# A minibinder against the helical face of TerB

A lone phenylalanine is the only aromatic residue in this site on the tellurite resistance protein TerB from Flavobacteriaceae. Around it lies a mostly helical surface where aliphatic side chains mingle with acidic ones.

Target sequence: MEFEEFVKAAFVKMIYEVIEADGKIHPAEVETLNKLKVKIGFDDAFLERAKLLEYDNALVTLYNLPHEQKKALAEILDEVAISDGAIHKKEMDLIIDTFINIGLGEETE

Starting 87-residue minibinder: MSEEKKKKIEKLKKKFSKKIKELRKEAEKLPPEEKKKVLAFIKFLKVFVSLLPSPGLLKLLPENAKNNYPEELAKIAIEMYEEVMSN

A model of the two together, with the target as the first chain:
């Protein structure tokens, strides 16, 4: 897998983990996922490969990204939070934990 | 976004970053276990600052703070959120 494809797979893995956090993918989340397929540029085959990544390995990949790419993930997950009619606790906790663990907000000199 | 809103957001980020630095200095005076709790909360606040002005995710932060941090710390996050919403 090319480096850029590996980063994209880590993005897709994180999005899927958030959407699936309560054990089910709700109809609104299916619509959101379909919009993200177009926006990010992936298909079902790519999604199935991204699911095979371990969560912790995806976190390491994302931690090493430039700040602007971490912000891009945050903006994508903001769309997920807005599109869901109600934010579930597991989804909320996973989103916030993900941002902390990828170092979003860490300052550089 | 308007230039006025951009200026307000940058001013808030600077204010909150200063508050975070002050909180870190106070944490250095604490016993190790209490210091660890405050440092974890500081990571949470840095995420909060980075999310400005995100409308969807910012609304999650007060409840997450109440659920995951001691009341005195969670109040800081709630006040920051209220300040953002009032501007």

The binder lays its second and third helices against that phenylalanine, F99, and its target neighbours M92, I95, I96 and I100. Each step edits the running best binder and is compared with it. The structures and binding effects may be plausible, but all are computed rather than measured.

## Step 1: V47A

V47A, in helix 2, is expected to hurt binding. The valine rests against target F99 and I100, whereas alanine only grazes them and L104, probably leaving this hydrophobic patch underfilled. Binder K46 also loses its contact with target G105, and binder S50 its backbone hydrogen bond to target K71. Valine stays.

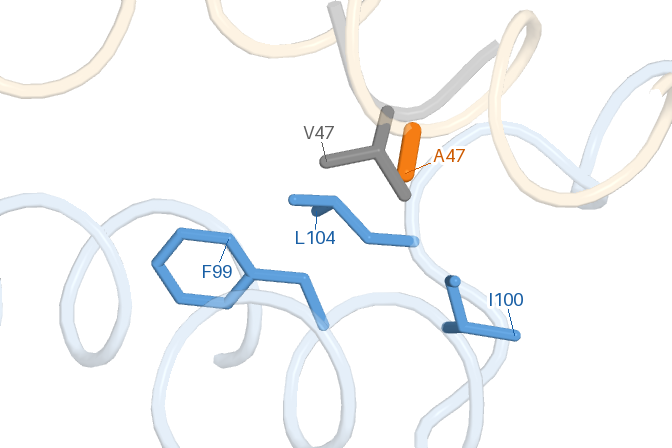
V47A is shown with target F99, I100 and L104, the old side chain in gray, the new in orange and target residues in blue. The close-ups each come from a single predicted structure, whose polar contacts are dashed; a bond that most other predictions lack is treated as absent in the text.

## Step 2: N64Y

With N64Y in helix 3, the design is predicted to bind far more tightly. Asparagine contacts target M92 and I96 and hydrogen-bonds to D93. Tyrosine lies along D93, I96 and I100 and hydrogen-bonds to D97 instead. Its ring seems well suited to covering nonpolar surface while delivering a hydroxyl to the acidic edge. Binder F44 also gains target I100, and binder K46 forms a salt bridge with target E109. This becomes the running best.

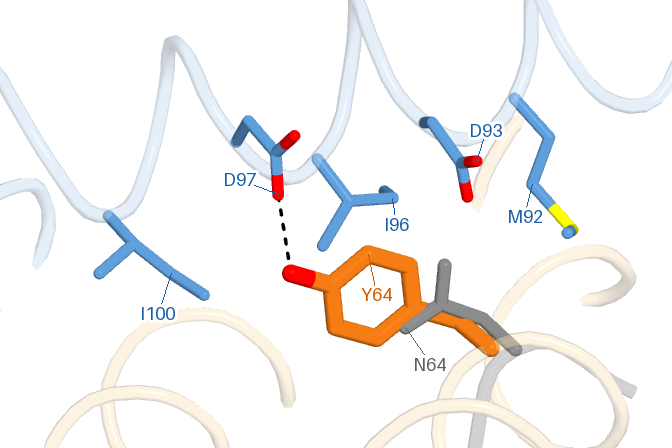
N64Y is shown beside target M92, D93, I96, D97 and I100.

## Step 3: K46N

The predicted effect of K46N, in helix 2, is negative. Lysine forms salt bridges with E106 and E109 in a target loop. Asparagine trades them for hydrogen bonds to target T108 and the G105 backbone, while binder S50 loses its own bond to that backbone. Neutral hydrogen bonds apparently cannot replace a positive charge beside this acidic loop, and lysine is retained.

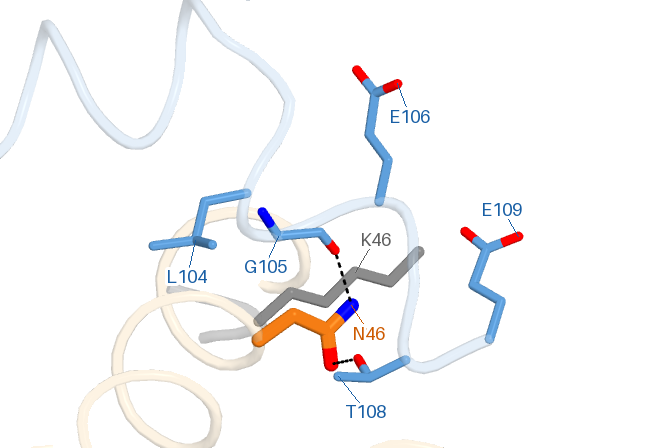
K46N appears with target L104, G105, E106, T108 and E109.

## Step 4: L57M

L57M, in helix 3, is expected to hurt considerably. Leucine nestles among target L77, D78, I95 and F99. Methionine keeps D78 and I95, including the backbone hydrogen bond to D78, but gives up L77 and F99. Binder F44 and Y64 both lose target I100 as well. Leucine stays, its branched shape probably mattering as much as its hydrophobicity.

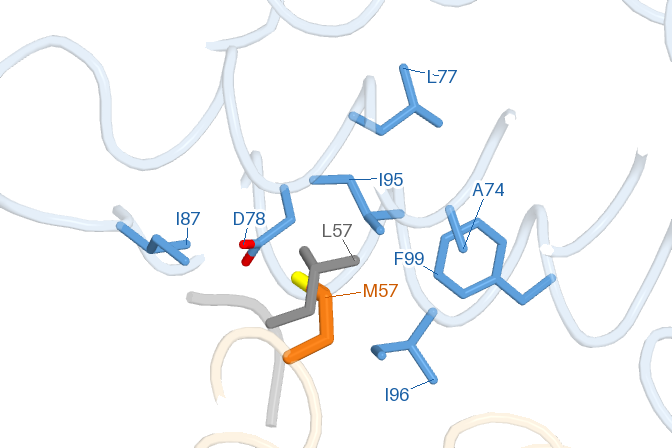
L57M is drawn among target A74, L77, D78, I87, I95, I96 and F99.

## Step 5: S17K and S54I

Together, S17K in helix 1 and S54I in the loop between helices 2 and 3 are expected to help. Position 17 goes from no stable contact to a glancing one with target T108. At 54, serine only brushes target D78, while isoleucine settles against A74, E75 and D78. Binder S50 loses its backbone hydrogen bond to target K71. The added packing is a plausible source of the gain, but neither edit is tested alone. Both enter the running best.

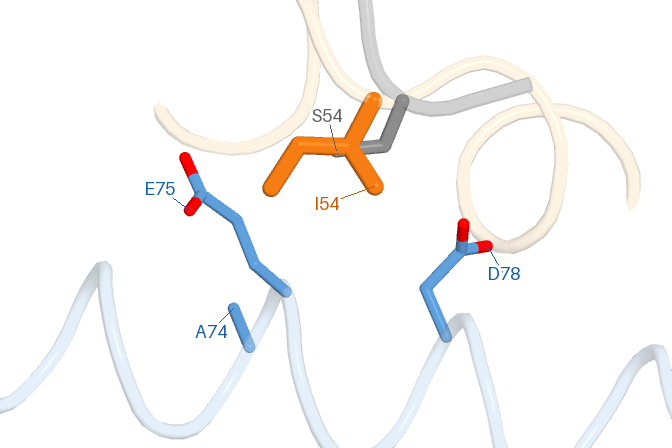
S54I is shown against target A74, E75 and D78.

## Step 6: Y64Q

The Y64Q variant is predicted to bind much more weakly. Glutamine behaves like the original asparagine, touching target M92 and I96 and hydrogen-bonding to D93. The reach to I100 and the bond to D97 disappear, and binder L61 loses target I96. This supports the idea that the position benefits from both ring and hydroxyl, and tyrosine remains.

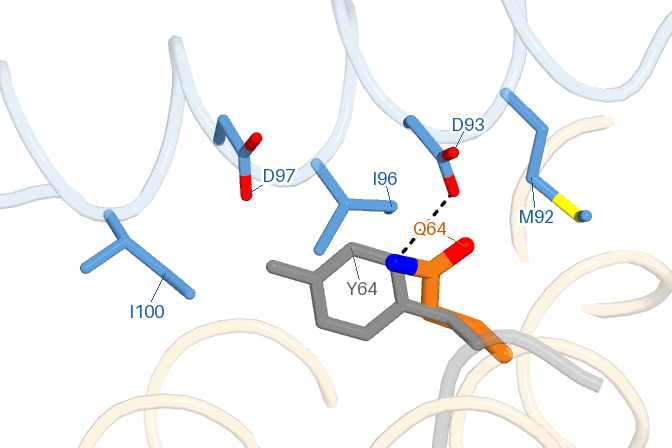
Y64Q appears beside target M92, D93, I96, D97 and I100.

## Step 7: F44M

For F44M, in helix 2, the predicted effect is negative. Phenylalanine spans target I96 and I100, one helical turn apart, but methionine holds only I100. A flat ring probably covers the pair better than a flexible chain does. The edit is dropped.

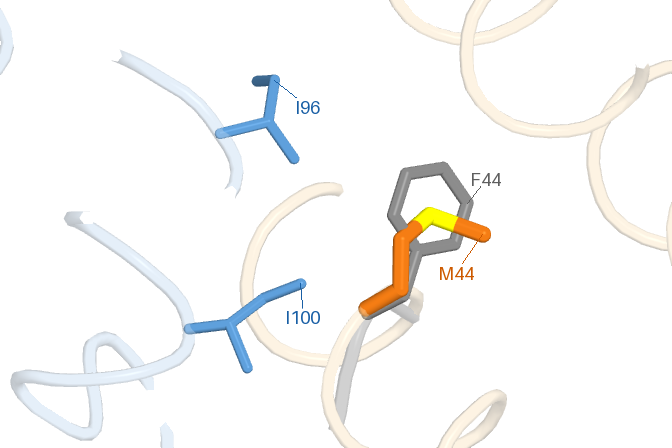
F44M is shown with target I96 and I100.

## Step 8: F44W

F44W is expected to hurt substantially. Tryptophan keeps target I96 and loses I100. Elsewhere, binder V47 and S50 lose target L104, and binder L57 loses target A74, suggesting that the larger ring shifts the fit. A new salt bridge from binder R24 to target E109 and a hydrogen bond from binder S50 to target E107 apparently do not compensate. Phenylalanine stays.

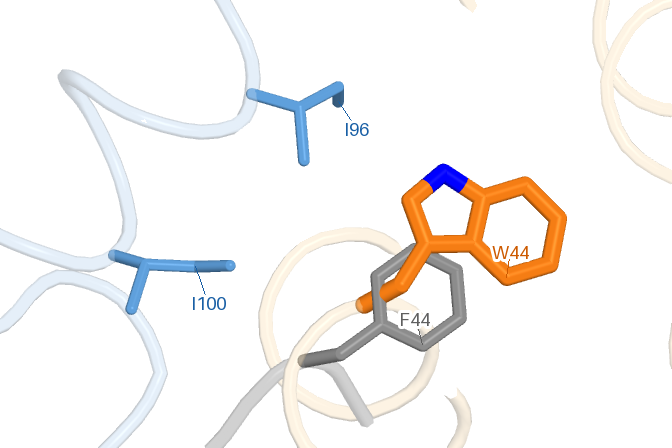
F44W is drawn next to target I96 and I100.

## Step 9: L51Q

With L51Q in helix 2, the design is predicted to bind far more weakly. Leucine sits against target F99, while glutamine leaves it and merely skims L104. Binder V47 and S50 lose their packing against target L104 too. A polar amide is probably a poor match for this greasy patch, even though binder K13 no longer lies near the like charge of target K71. Leucine is kept.

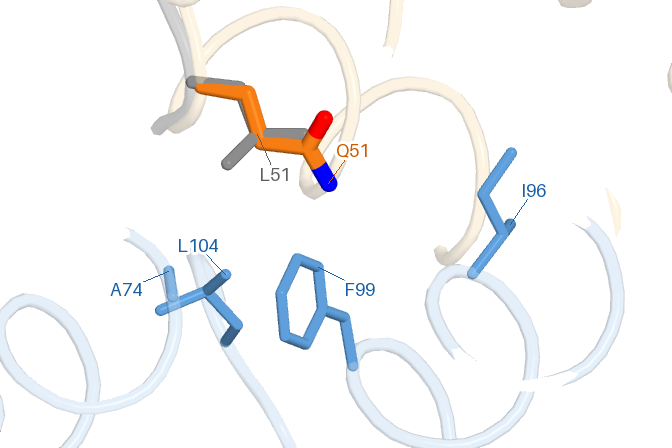
L51Q is shown with target A74, I96, F99 and L104.

## Step 10: L57N

L57N has a negative predicted effect. Leucine here contacts target A74, D78, I95 and F99, with a backbone hydrogen bond to D78; asparagine only brushes I82. Binder I54 loses target A74 and E75, and binder F44 loses target I100. Meanwhile binder L51, L52 and P55 find contacts with target L104, K71 and E75, respectively. That rearrangement may soften the loss of a well-fitted leucine, but the running best is unchanged.

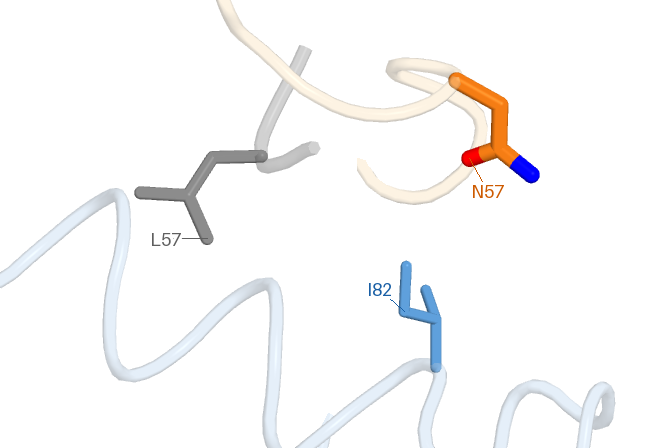
L57N is shown near target I82, with the old binder laid onto the new pose.

## Step 11: L51M

L51M is expected to hurt. Methionine preserves the contact with target F99 and adds I96. Binder R24 gains a salt bridge to target E109, while binder L57 loses target A74. These contacts do not readily explain the decline, though a smaller penalty than glutamine's fits a preference for nonpolar side chains. Leucine remains.

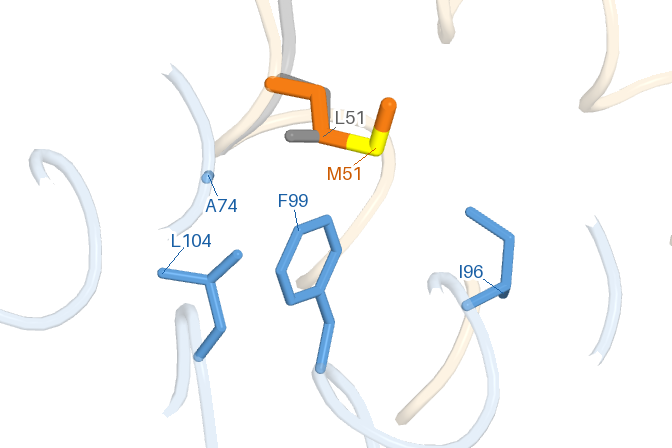
L51M appears among target A74, I96, F99 and L104.

## Step 12: N68L

The predicted effect of N68L, in helix 3, is strongly negative. Asparagine only grazes target D93, leucine makes no lasting contact, and binder L52 gains a backbone hydrogen bond to target K71. The contacts leave so large a penalty unexplained. The edit is set aside.

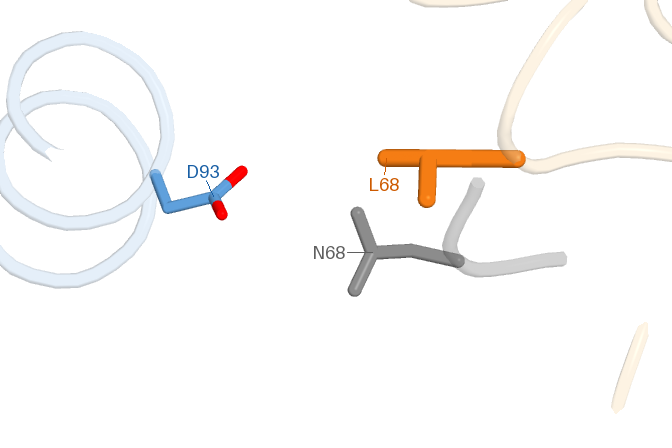
N68L is shown with target D93.

## Step 13: K43A

K43A, in helix 2, is predicted to leave binding about the same. Lysine leans on target I100, while alanine has only marginal contact with I100 and E106. Binder L60 gains target I96. Either the lysine contributes little or the new contact offsets its loss. The running best keeps K43.

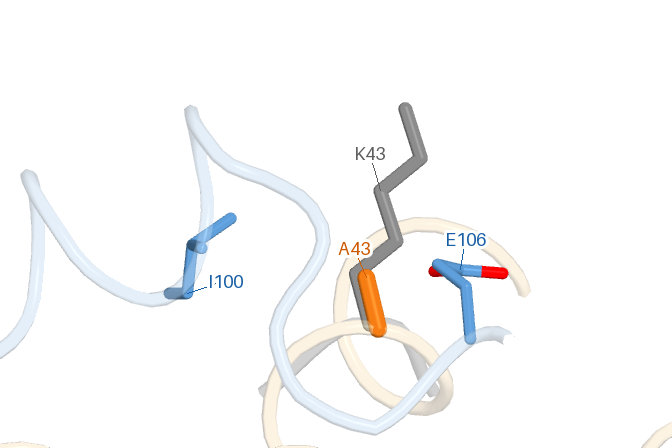
K43A is drawn beside target I100 and E106.

## Step 14: L51N and I54H

Combining L51N with I54H is expected to hurt greatly. Asparagine at 51 only skims target A74, F99 and L104, giving up leucine's packing against F99. Histidine at 54 keeps target D78 but loses A74 and E75. Binder S50 and L57 also lose target L104 and A74, respectively. Reduced nonpolar packing is the likely cause, though the cost cannot be divided between the edits. Neither is kept.

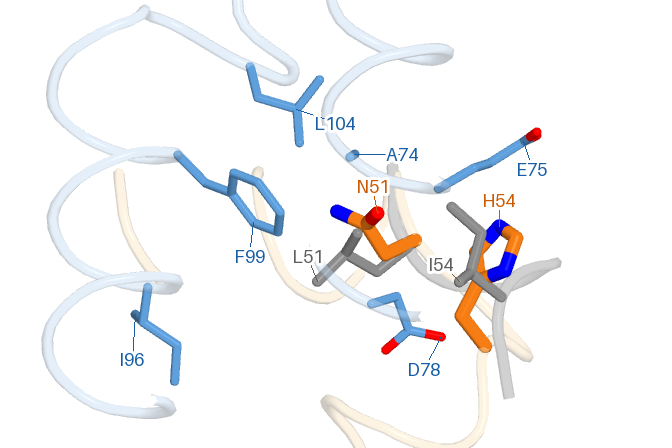
L51N and I54H are shown with target A74, E75, D78, I96, F99 and L104.

## Step 15: V47M and Y64L

The variant carrying V47M and Y64L is predicted to bind much more weakly. Methionine at 47 retains target F99 and I100 but not L104. Leucine at 64 retains target M92 and I96 but loses D93, I100 and the hydrogen bond to D97. Binder F44 and L61 lose target I100 and I96, respectively. The pattern resembles Y64Q, but either edit could contribute, and both are dropped.

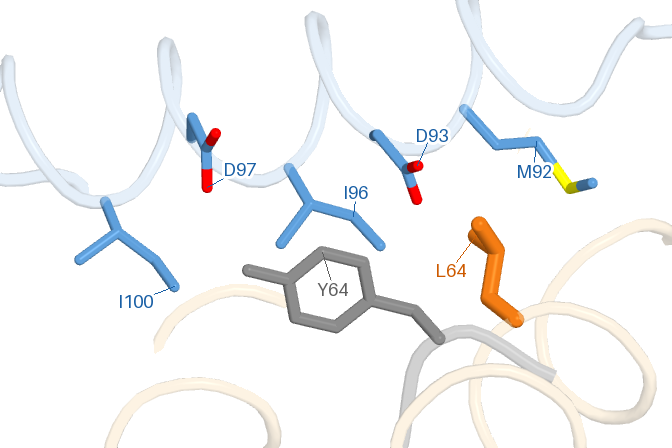
Y64L is shown against target M92, D93, I96, D97 and I100.

## Step 16: L61M

L61M, in helix 3, is expected to help. Both side chains rest on target I96, and neighbouring binder L60 now reaches it too. Flexible methionine may let the helix settle more snugly, although the same L60 contact appears with K43A without benefit, so the explanation is incomplete. M61 joins the running best.

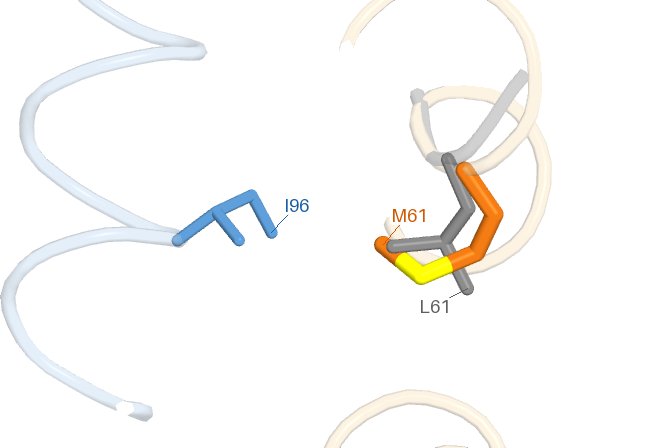
L61M is drawn with target I96.

## Step 17: G56K and Y64W

For G56K and Y64W together, both in helix 3, the predicted effect is strongly negative. Lysine at 56 keeps glycine's backbone hydrogen bond to target D78 and adds packing against D78 and I82. Tryptophan at 64 covers target M92, D93 and I96 but loses I100 and the bond to D97. Those losses recur whenever tyrosine is replaced, which makes them a likely cause without clearing G56K. Neither edit is carried forward.

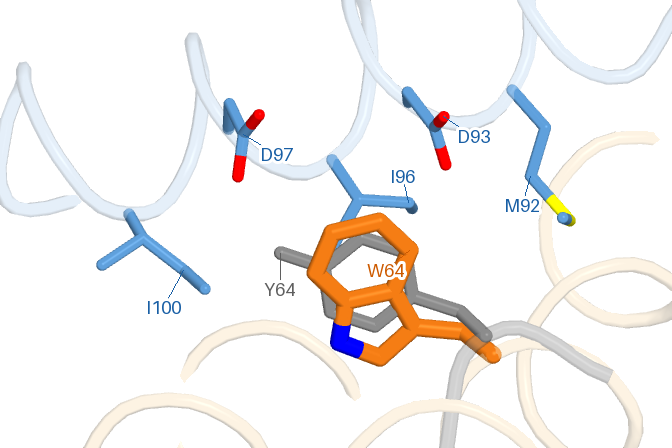
Y64W appears with target M92, D93, I96, D97 and I100.

## Step 18: L60V

L60V, in helix 3, is expected to make little difference. Valine touches the same target residues as leucine, I87, M92 and I96, so the smaller side chain seems sufficient. Binder L51 and L57 lose target F99, perhaps balanced by a new backbone hydrogen bond from binder L52 to target K71. Leucine stays.

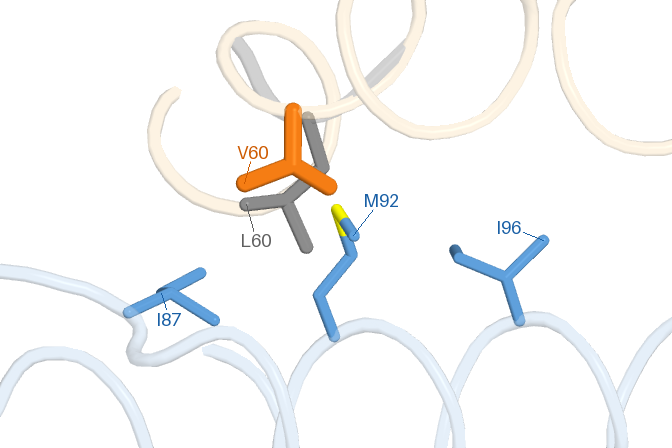
L60V is shown beside target I87, M92 and I96.

## What this target wants from a binder

The best design overall carries S17K, S54I, L61M and N64Y. It is predicted to bind far more tightly than the start, and its interface is modelled with confidence.

Final sequence: MSEEKKKKIEKLKKKFKKKIKELRKEAEKLPPEEKKKVLAFIKFLKVFVSLLPIPGLLKLMPEYAKNNYPEELAKIAIEMYEEVMSN

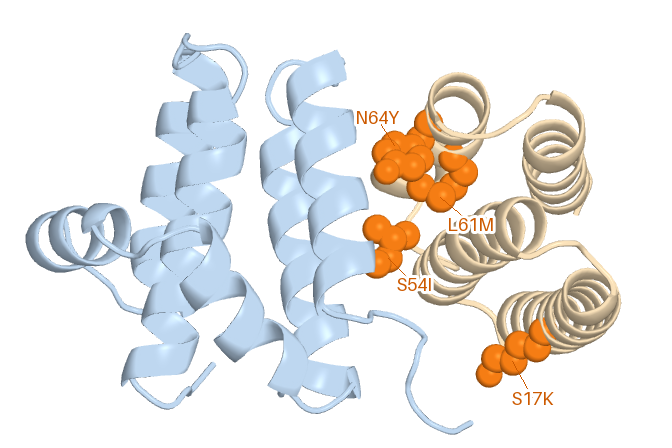
The whole final complex is shown with the target in pale blue, the binder in pale orange and side chains that differ from the start as orange spheres.

The predictions favor a closely fitted hydrophobic centre. Binder F44 spans target I96 and I100, while binder V47, L51 and L57 gather around target F99. Methionine is preferred to leucine at binder position 61, and either leucine or valine serves at 60. Isoleucine at 54, favored in combination with lysine at 17, extends the packing to target A74 and E75.

At the acidic rim, they favor tyrosine at binder position 64, reaching both target I100 and D97, and lysine at 46, paired with target E106. The backbone at binder positions 56 and 57 hydrogen-bonds to target D78. Binder K43 can give way to alanine, whereas N68 is preferred to leucine for reasons that remain unclear.

The changes to avoid, on these predictions, are polar side chains at binder positions 51 and 57, shrinking 47, removing the charge at 46 and replacing the tyrosine at 64. Hydrophobicity alone is not enough: methionine is disfavored at 44, 51 and 57, as is tryptophan at 44, so each side chain also appears to need the shape that fits its patch of the target.